Designing a nanobody against a Pseudomonas phage protein

The surface this nanobody covers is a patch of beta strands and neighbouring loops on a phage protein from Pseudomonas. It offers hydrophobic side chains, accessible backbone and several lysines. All structures and binding effects described here are computed predictions, not measurements.

Target sequence: MAFEDYTSFDDKNWNGWETGSGATPGHGMLVKDKDSNIYWAGLVDMGSVERFEPALRKAYMAVPSQKIIQVRFQYRIKKAPEPGQHFLIGVTSPSFPTSRFSTSVDSDTPLNRWLDSAVGGAPLFSGAKEIWIGLWRGGGTINPPQWAIEFDNIRVTERP

Starting nanobody: QVQLVESGGGLAQAGGSLRLSCAASGRTSSLAAAAWFRQPPGKEREFVAAGALRSSFTYYADSVKGRFTISRDNAKNTVYLQMNSLKPEDTAVYYCAAQTTGISLLEEDFDYWGQGTQVTVSS

Backbone model:
């Protein structure tokens, strides 16, 4: 049976996700839109240093070992970076920080609608791992470094 | 155990500005987030804006983003809503609300409510 873990935030069900509050002062909360869809909205502070800043994190205790786990989600922004600026939205695991994938957000990124993330893999092994969805500068200049972002429909699946 | 009192409502013309205040009293140290909701005539109450009380997180309904700004003065236990570029559809009773958890901005998760202040925007 292939692994699948889907989070829609419906009925205020966080499904084990938590706002990434450790190293970042940005916090998020569940929000309901006009269509009664519930999603996560937060403010992430990418600071002045190049560091992955978690928006959402989830611990996994029963992921099949030695499988490539794919993570995809929807995101939405209400303001675009200035021309020439960008940041990255991506996934990492603090136990395996070199395993990352990302989607670039720049001045051409569509606003005010749900966008699909890039699909990437993060190896998860038996014995408790975390997956972080977050933001970082990715070599970009972003100003202000605090960025509002919304996430929904998170899927964590075994690679087919 | 927490009381919220709104003020600053009134009559404005389209394109004008108003500033609402929400003064909190009682055991305010337990509060984690505050928000403004509004109820237009003949419609259900709807979310307007919210802010965390111990971080810089704010969130706005699409209909007011860029025109309204939520802010706070922690020394006065007061939350503000600056309303600029007012439109007739902004006409409503505005309510201040607060919660202790800071987990969601769903209306049912707000424990404390003010009595409301009327804002009327003429065309």
């Amino acid at each position: 049976m292939a692994f699948e873990d889907y989070t829609s935030f419906d009925d205020k069900n966080w499904n084990g996700w938590e706002t990434g509050s450790g190293a970042t002062p940005g916090h998020g909360m569940l929000v309901k839109d006009k269509d009664s869809n519930i999603y996560w909205a937060g403010l992430v502070d990418m600071g002045s240093v190049e560091r992955f800043e978690p928006a959402l994190r989830k611990a996994y205790m029963a992921v099949p070992s030695q499988k490539i786990i794919q993570v995809r989600f929807q995101y939405r922004i209400k303001k675009a970076p200035e021309p020439g600026q960008h940041f990255l939205i991506g996934v990492t695991s603090p136990s395996f920080p070199t395993s990352r994938f990302s989607t670039s957000v720049d001045s051409d990124t569509p606003l005010n609608r749900w966008l699909d993330s890039a699909v990437g893999g993060a190896p998860l092994f038996s014995g408790a791992k975390e997956i972080w969805i977050g933001l970082w500068r990715g070599g970009g200049t972003i100003n202000p470094p605090q960025w509002a972002i919304e996430f929904d429909n998170i899927r964590v699946t075994e690679r087919p | 155990q927490v009381q919220l009192v709104e003020s600053g409502g009134g009559l404005a013309q389209a394109g004008g500005s108003l500033r609402l205040s929400c003064a909190a009293s009682g055991r305010t140290s337990s509060l984690a987030a505050a928000a403004w909701f509004r109820q237009p005539p003949g419609k259900e109450r709807e979310f307007v804006a919210a802010g965390a009380l111990r971080s810089s997180f704010t969130y706005y309904a699409d209909s007011v983003k860029g025109r309204f700004t939520i802010s706070r003065d922690n020394a006065k236990n007061t939350v503000y809503l600056q309303m600029n570029s007012l439109k007739p559809e902004d006409t409503a009773v505005y309510y201040c609300a607060a919660q202790t958890t800071g987990i969601s901005l769903l209306e049912e998760d707000f424990d404390y409510w003010g009595q409301g202040t009327q804002v009327t925007v003429s065309s």

Residues are numbered sequentially along each chain, not by an antibody scheme. At the start, the binder's CDR2 loop lays Phe57 and Tyr59 across the strands around target Ala41. Its CDR3 loop pairs with the backbone of target Leu30 and reaches target Lys12 and Trp14. Each design makes one or more swaps in the current lead, the best design so far.

1. Would F57S + I103F + S104F tighten or loosen the grip on the target? Result: Loosen it sharply, the prediction says. In the current lead, binder Phe57 rests on target His27, Gly28, Met29, Ala41 and Gly42, while binder Ile103 and Ser104 meet target Trp14 and Leu30, respectively. The variant cannot be placed reliably. Losing the broad ring at 57 is a plausible cause, but the swaps are not tested separately.

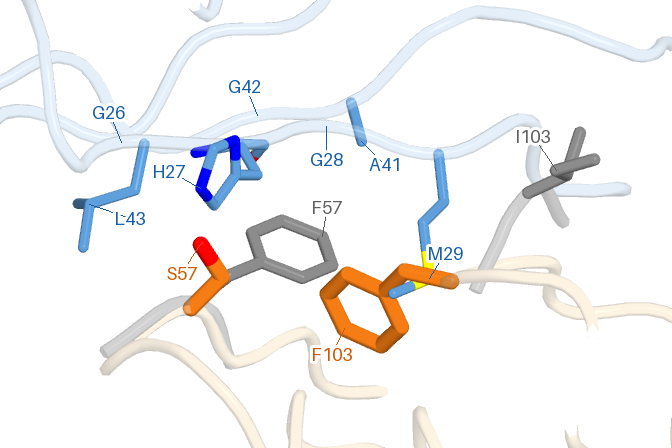
F57S and I103F overlaid on the earlier pose near target His27, Met29 and Ala41, with old side chains gray, new ones orange and target residues blue. Dashes in these pictures mark polar contacts in a single prediction; a bond that most other predictions lack is treated as absent in the text.

2. Should we expect A32K to leave binding intact, or change it? Result: Change it for the better, as modelled. Neither alanine nor lysine at this CDR1 position keeps a steady contact with the target, and elsewhere binder Leu106 stops touching target Leu30. The contacts do not explain the gain. A32K joins the current lead.

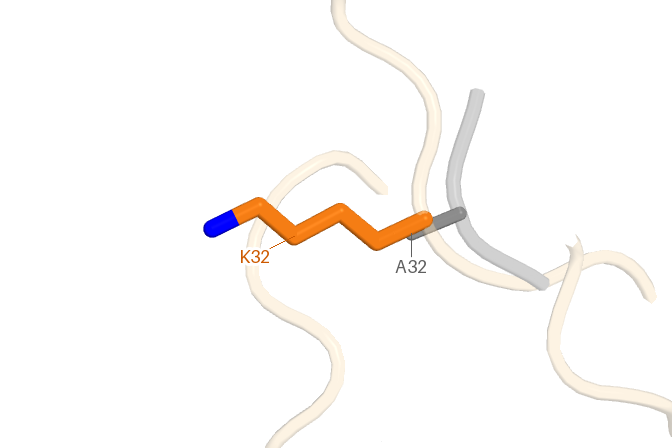
A32K, with no target residue close enough to be drawn.

3. If we swap in Y59K + G102R + L105V, does the binder hold on any differently? Result: Yes, it is predicted to lose much of its hold. Binder Tyr59 had lain against target Val31 and Ala41 and hydrogen-bonded to target Tyr39 and Glu150. In CDR3, Gly102 had grazed target Gly28 and Met29, and Leu105 had covered target Met29 and Val31. No dependable pose emerges. Adding positive charges while removing hydrophobic surface may suit this patch poorly.

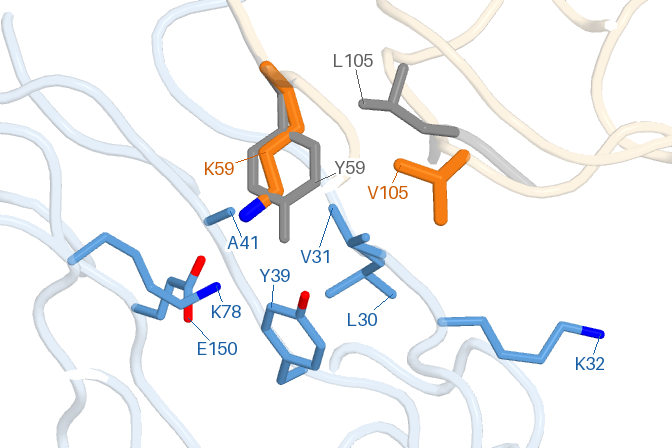
Y59K and L105V overlaid on the earlier pose, near target Leu30, Val31, Tyr39 and Glu150.

4. Would S56I tighten or loosen the grip? Result: Loosen it greatly, by prediction. Binder Ser56, in CDR2, only brushes target Leu43. Isoleucine looks like a natural partner for a leucine, yet this variant settles into no clear binding position, and the contacts offer no reason why.

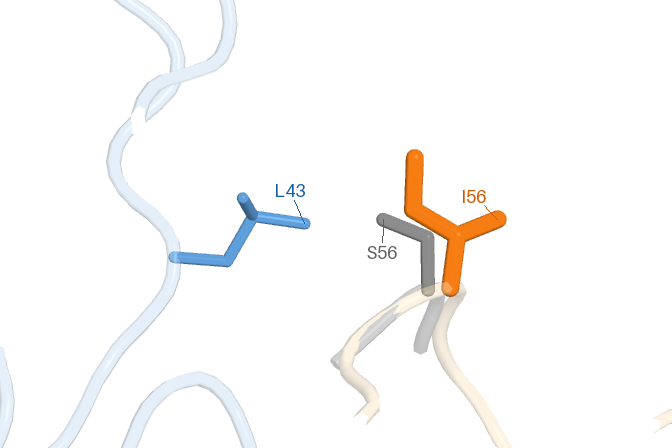
S56I overlaid on the earlier pose, beside target Leu43.

5. Should we expect A52S to preserve binding, or change it? Result: Change it, with better predicted binding. Binder Ala52, in CDR2, had sat against target Gly26, whereas the slightly larger, polar serine has no steady partner. Binder Tyr59 also loses its hydrogen bond to target Glu150. These losses do not account for the gain, though they suggest that bond is dispensable. A52S is carried forward with A32K.

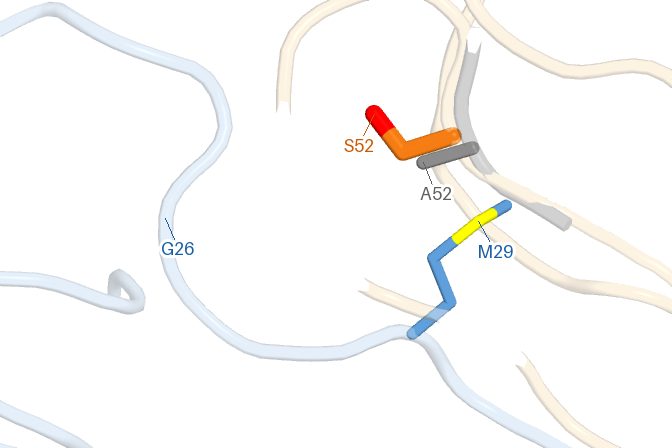
A52S with target Gly26 and Met29.

6. If we swap in A33T, does the binder hold on differently? Result: Yes, its computed hold is far weaker. Binder Ala33, in CDR1, nestles against target Met29 in the current lead. With threonine there, the pose becomes uncertain. Threonine branches close to the backbone and adds a hydroxyl, so it may crowd a spot that suits a lone methyl group.

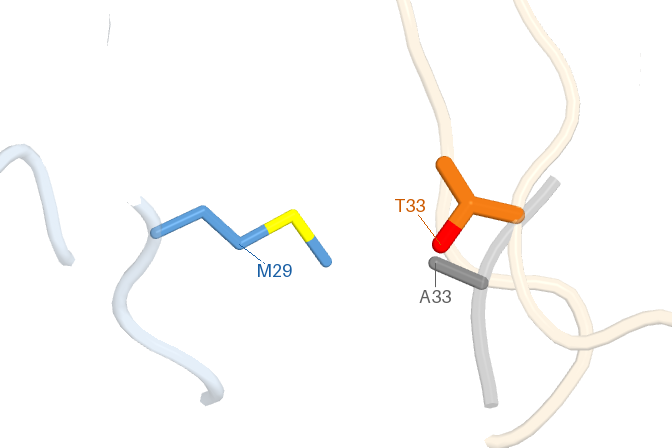
A33T with target Met29.

7. Would S55Y tighten or loosen the grip on the target? Result: Loosen it by a wide predicted margin. Binder Ser55, in CDR2, hydrogen-bonds to the backbone of target Gly26 in the current lead. The tyrosine variant has no trustworthy placement. Tyrosine also carries a hydroxyl, but at the far end of a rigid ring, probably too far out to make the same bond.

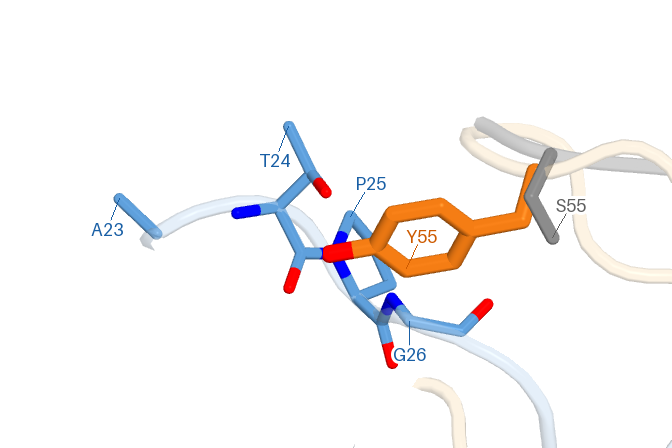
S55Y overlaid on the earlier pose, near target Ala23, Thr24, Pro25 and Gly26.

8. Should we expect F57I to leave binding intact? Result: No, predicted binding changes much for the worse. Binder Phe57 spans target His27, Gly28, Met29, Ala41 and Gly42, and isoleucine yields no convincing pose. Glycine and alanine leave a shallow surface that a flat ring can cover, which a shorter, branched side chain probably cannot. Hydrophobicity alone seems insufficient.

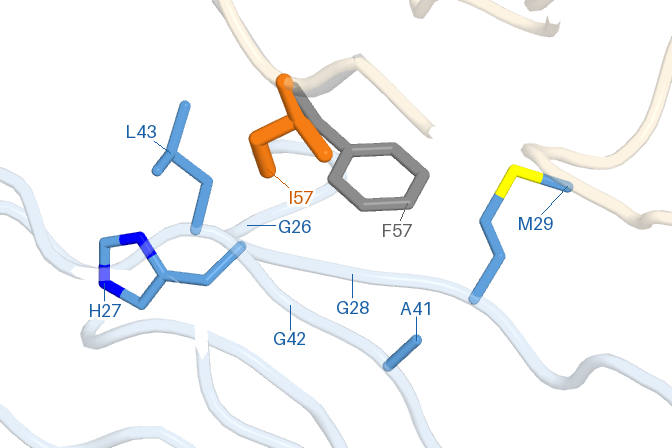
F57I overlaid on the earlier pose, near target His27, Gly28, Met29, Ala41 and Gly42.

9. With Y59W swapped in, does the binder hold on any differently? Result: Yes, it loses hold badly in the model. Binder Tyr59 had combined packing against target Val31 and Ala41 with a hydrogen bond to target Tyr39. The new contacts are too uncertain to read. Tryptophan is still aromatic, but it is wider and lacks the hydroxyl, so it may be unable to do both jobs.

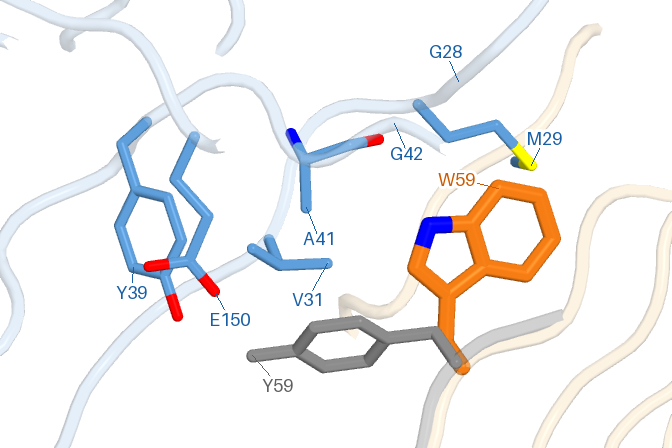
Y59W overlaid on the earlier pose, near target Val31, Tyr39, Ala41 and Glu150.

10. Would F57Y + Q99K + L106E tighten or loosen the grip? Result: Loosen it severely, as computed. The ring at binder position 57 gains a hydroxyl. In CDR3, Gln99, which had skimmed target Met29, turns positive, and Leu106, which had leaned on target Lys12, Val31 and Lys32, turns negative. No reliable pose results. Glutamate could attract those lysines, but leucine may fit their carbon stems and the valine better. Any of the swaps could be responsible.

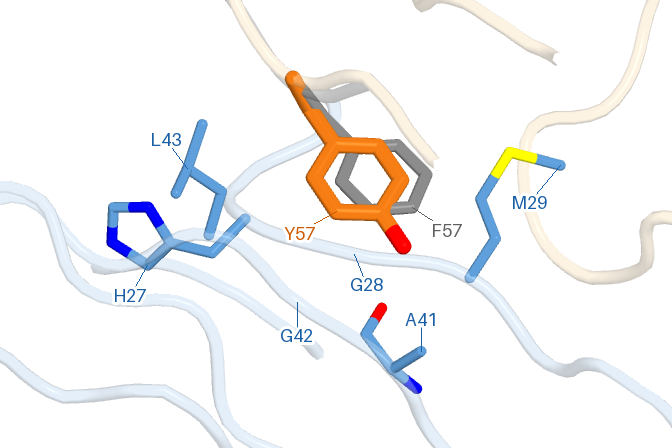
F57Y overlaid on the earlier pose, near target His27, Met29, Ala41 and Leu43.

11. Should we expect R54Y + S56I + I103R to leave binding intact, or change it? Result: Change it for the better, the model says. In CDR2, Arg54 had touched target Pro25, while Tyr54 has no steady partner. Binder Ile56 now presses against target Leu43 and Gln146. In CDR3, Arg103 packs against target Trp14, where Ile103 had made a hydrogen bond through its backbone, and it keeps the backbone pairing with target Leu30. Binder Ser104 loses contact with that leucine. Arginine often lies well against tryptophan, and both new packing sites may help, but no swap can take sole credit. Since S56I fared badly alone in design 4, its effect appears to depend on the surrounding sequence. All three swaps enter the current lead.

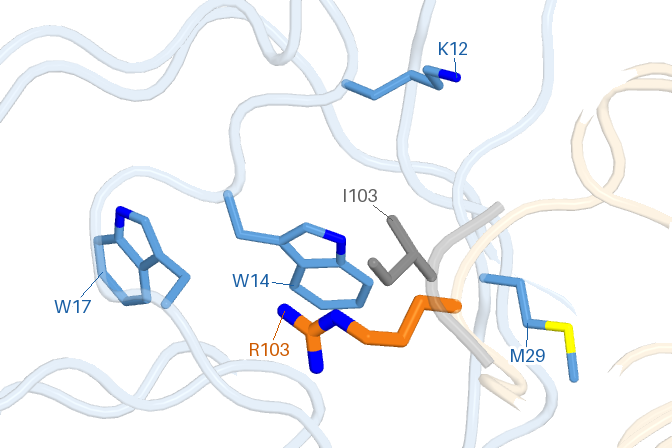
I103R with target Lys12, Trp14, Trp17 and Met29.

12. If we swap Y59W into this current lead, does the binder hold on differently? Result: Yes, its predicted hold falls steeply. This time the contacts can be read: binder Trp59 still covers target Val31 and Ala41 and also reaches Glu150, but the hydrogen bond to target Tyr39 is gone. Together with design 9, this suggests that a larger ring cannot make up for tyrosine's hydroxyl and fit.

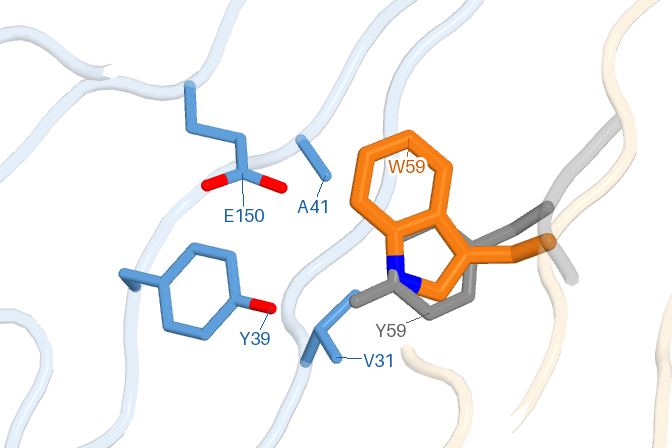
Y59W with target Val31, Tyr39, Ala41 and Glu150.

13. Would F57I + E108D + D109E tighten or loosen the grip? Result: Loosen it drastically, by prediction. Binder Glu108 and Asp109, in CDR3, had both formed salt bridges with target Lys12, and exchanging them keeps the charges but alters their reach. The variant cannot be positioned with confidence. F57I was damaging alone in design 8 and could explain this too, so the effect of the acidic swaps remains unknown.

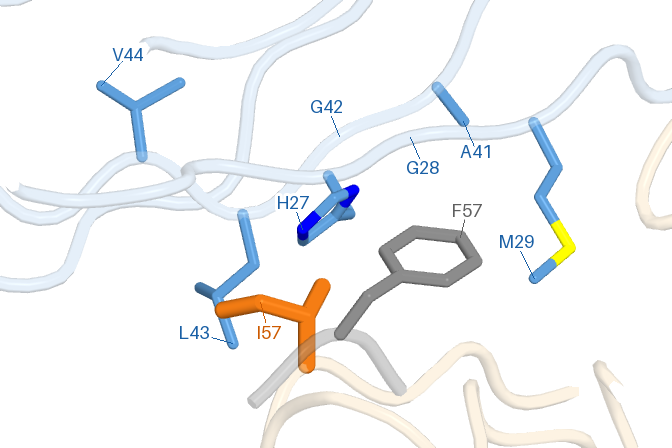
F57I overlaid on the earlier pose, near target Gly28, Met29, Ala41, Gly42 and Val44.

14. Should we expect S52F to preserve binding, or change it? Result: Change it, leaving modelled binding far worse. Binder Ser52 only grazes target Met29, while Phe52 packs against both His27 and Met29. Elsewhere, binder Phe57 gains target Leu43, binder Tyr59 bonds to target Glu150 again, and binder Ser104 regains target Leu30. However, binder Ala33, Ile56 and Phe57 lose target Met29, Gln146 and Gly28, respectively. The new ring may make its contacts by displacing more useful ones.

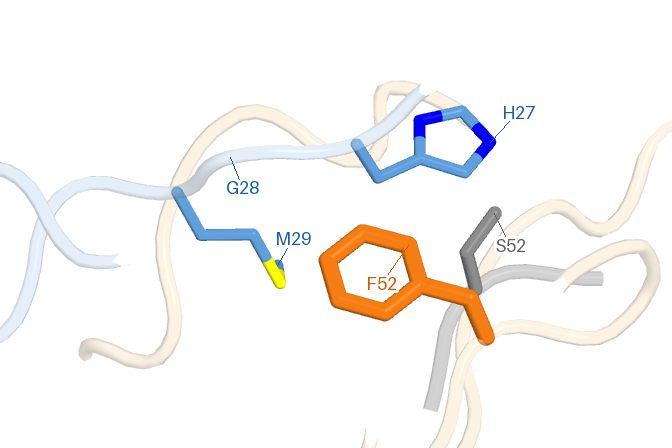
S52F with target His27, Gly28 and Met29.

15. If we swap in S52R, does the binder hold on any differently? Result: Not really; predicted binding is about the same. Binder Arg52 reaches beyond serine to lie along target Pro25, Gly26 and Met29 and hydrogen-bond to the Gly26 backbone. Binder Phe57 and Leu105 pick up target Leu43 and Val31, respectively. A flexible chain may fit where a rigid ring disturbs its neighbours, but the added contacts bring no clear gain. The current lead keeps Ser52.

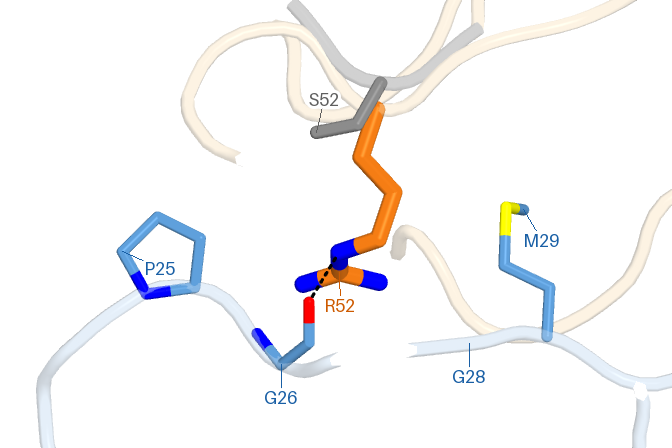
S52R with target Pro25, Gly26, Gly28 and Met29.

The best design overall is design 11, which carries A32K + A52S + R54Y + S56I + I103R. It is predicted to bind far better than the starting nanobody, and its interface is modelled with confidence.

Final sequence: QVQLVESGGGLAQAGGSLRLSCAASGRTSSLKAAAWFRQPPGKEREFVAAGSLYSIFTYYADSVKGRFTISRDNAKNTVYLQMNSLKPEDTAVYYCAAQTTGRSLLEEDFDYWGQGTQVTVSS

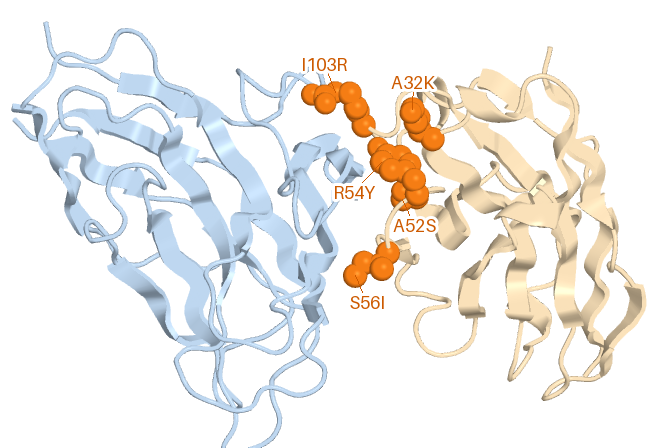
The whole final complex, with the target pale blue, the binder pale orange and side chains that differ from the start as orange spheres.

So what does this target want from a binder? In CDR2, the predictions favor phenylalanine at 57, covering the shallow patch around target Gly28, Ala41 and Gly42, and tyrosine at 59, resting on target Val31 and bonding to Tyr39. They also favor small side chains nearby, with alanine at binder position 33 and serine at 52 and 55, although arginine is tolerated at 52. Lysine at binder position 32 helps for reasons the contacts do not show.

In CDR3, the favored design pairs the backbone of positions 103 and 105 with target Leu30, sets leucines at 105 and 106 against target Met29 and Val31, and offers acids at 108 and 109 to target Lys12, though none of these is tested alone. Binder Ile56 on target Leu43 and binder Arg103 on target Trp14 are supported only as a set with binder Tyr54. The predictions argue against replacing binder Phe57 or Tyr59, even with the similar residues tried here, against threonine at 33, and against aromatic rings at 52 or 55.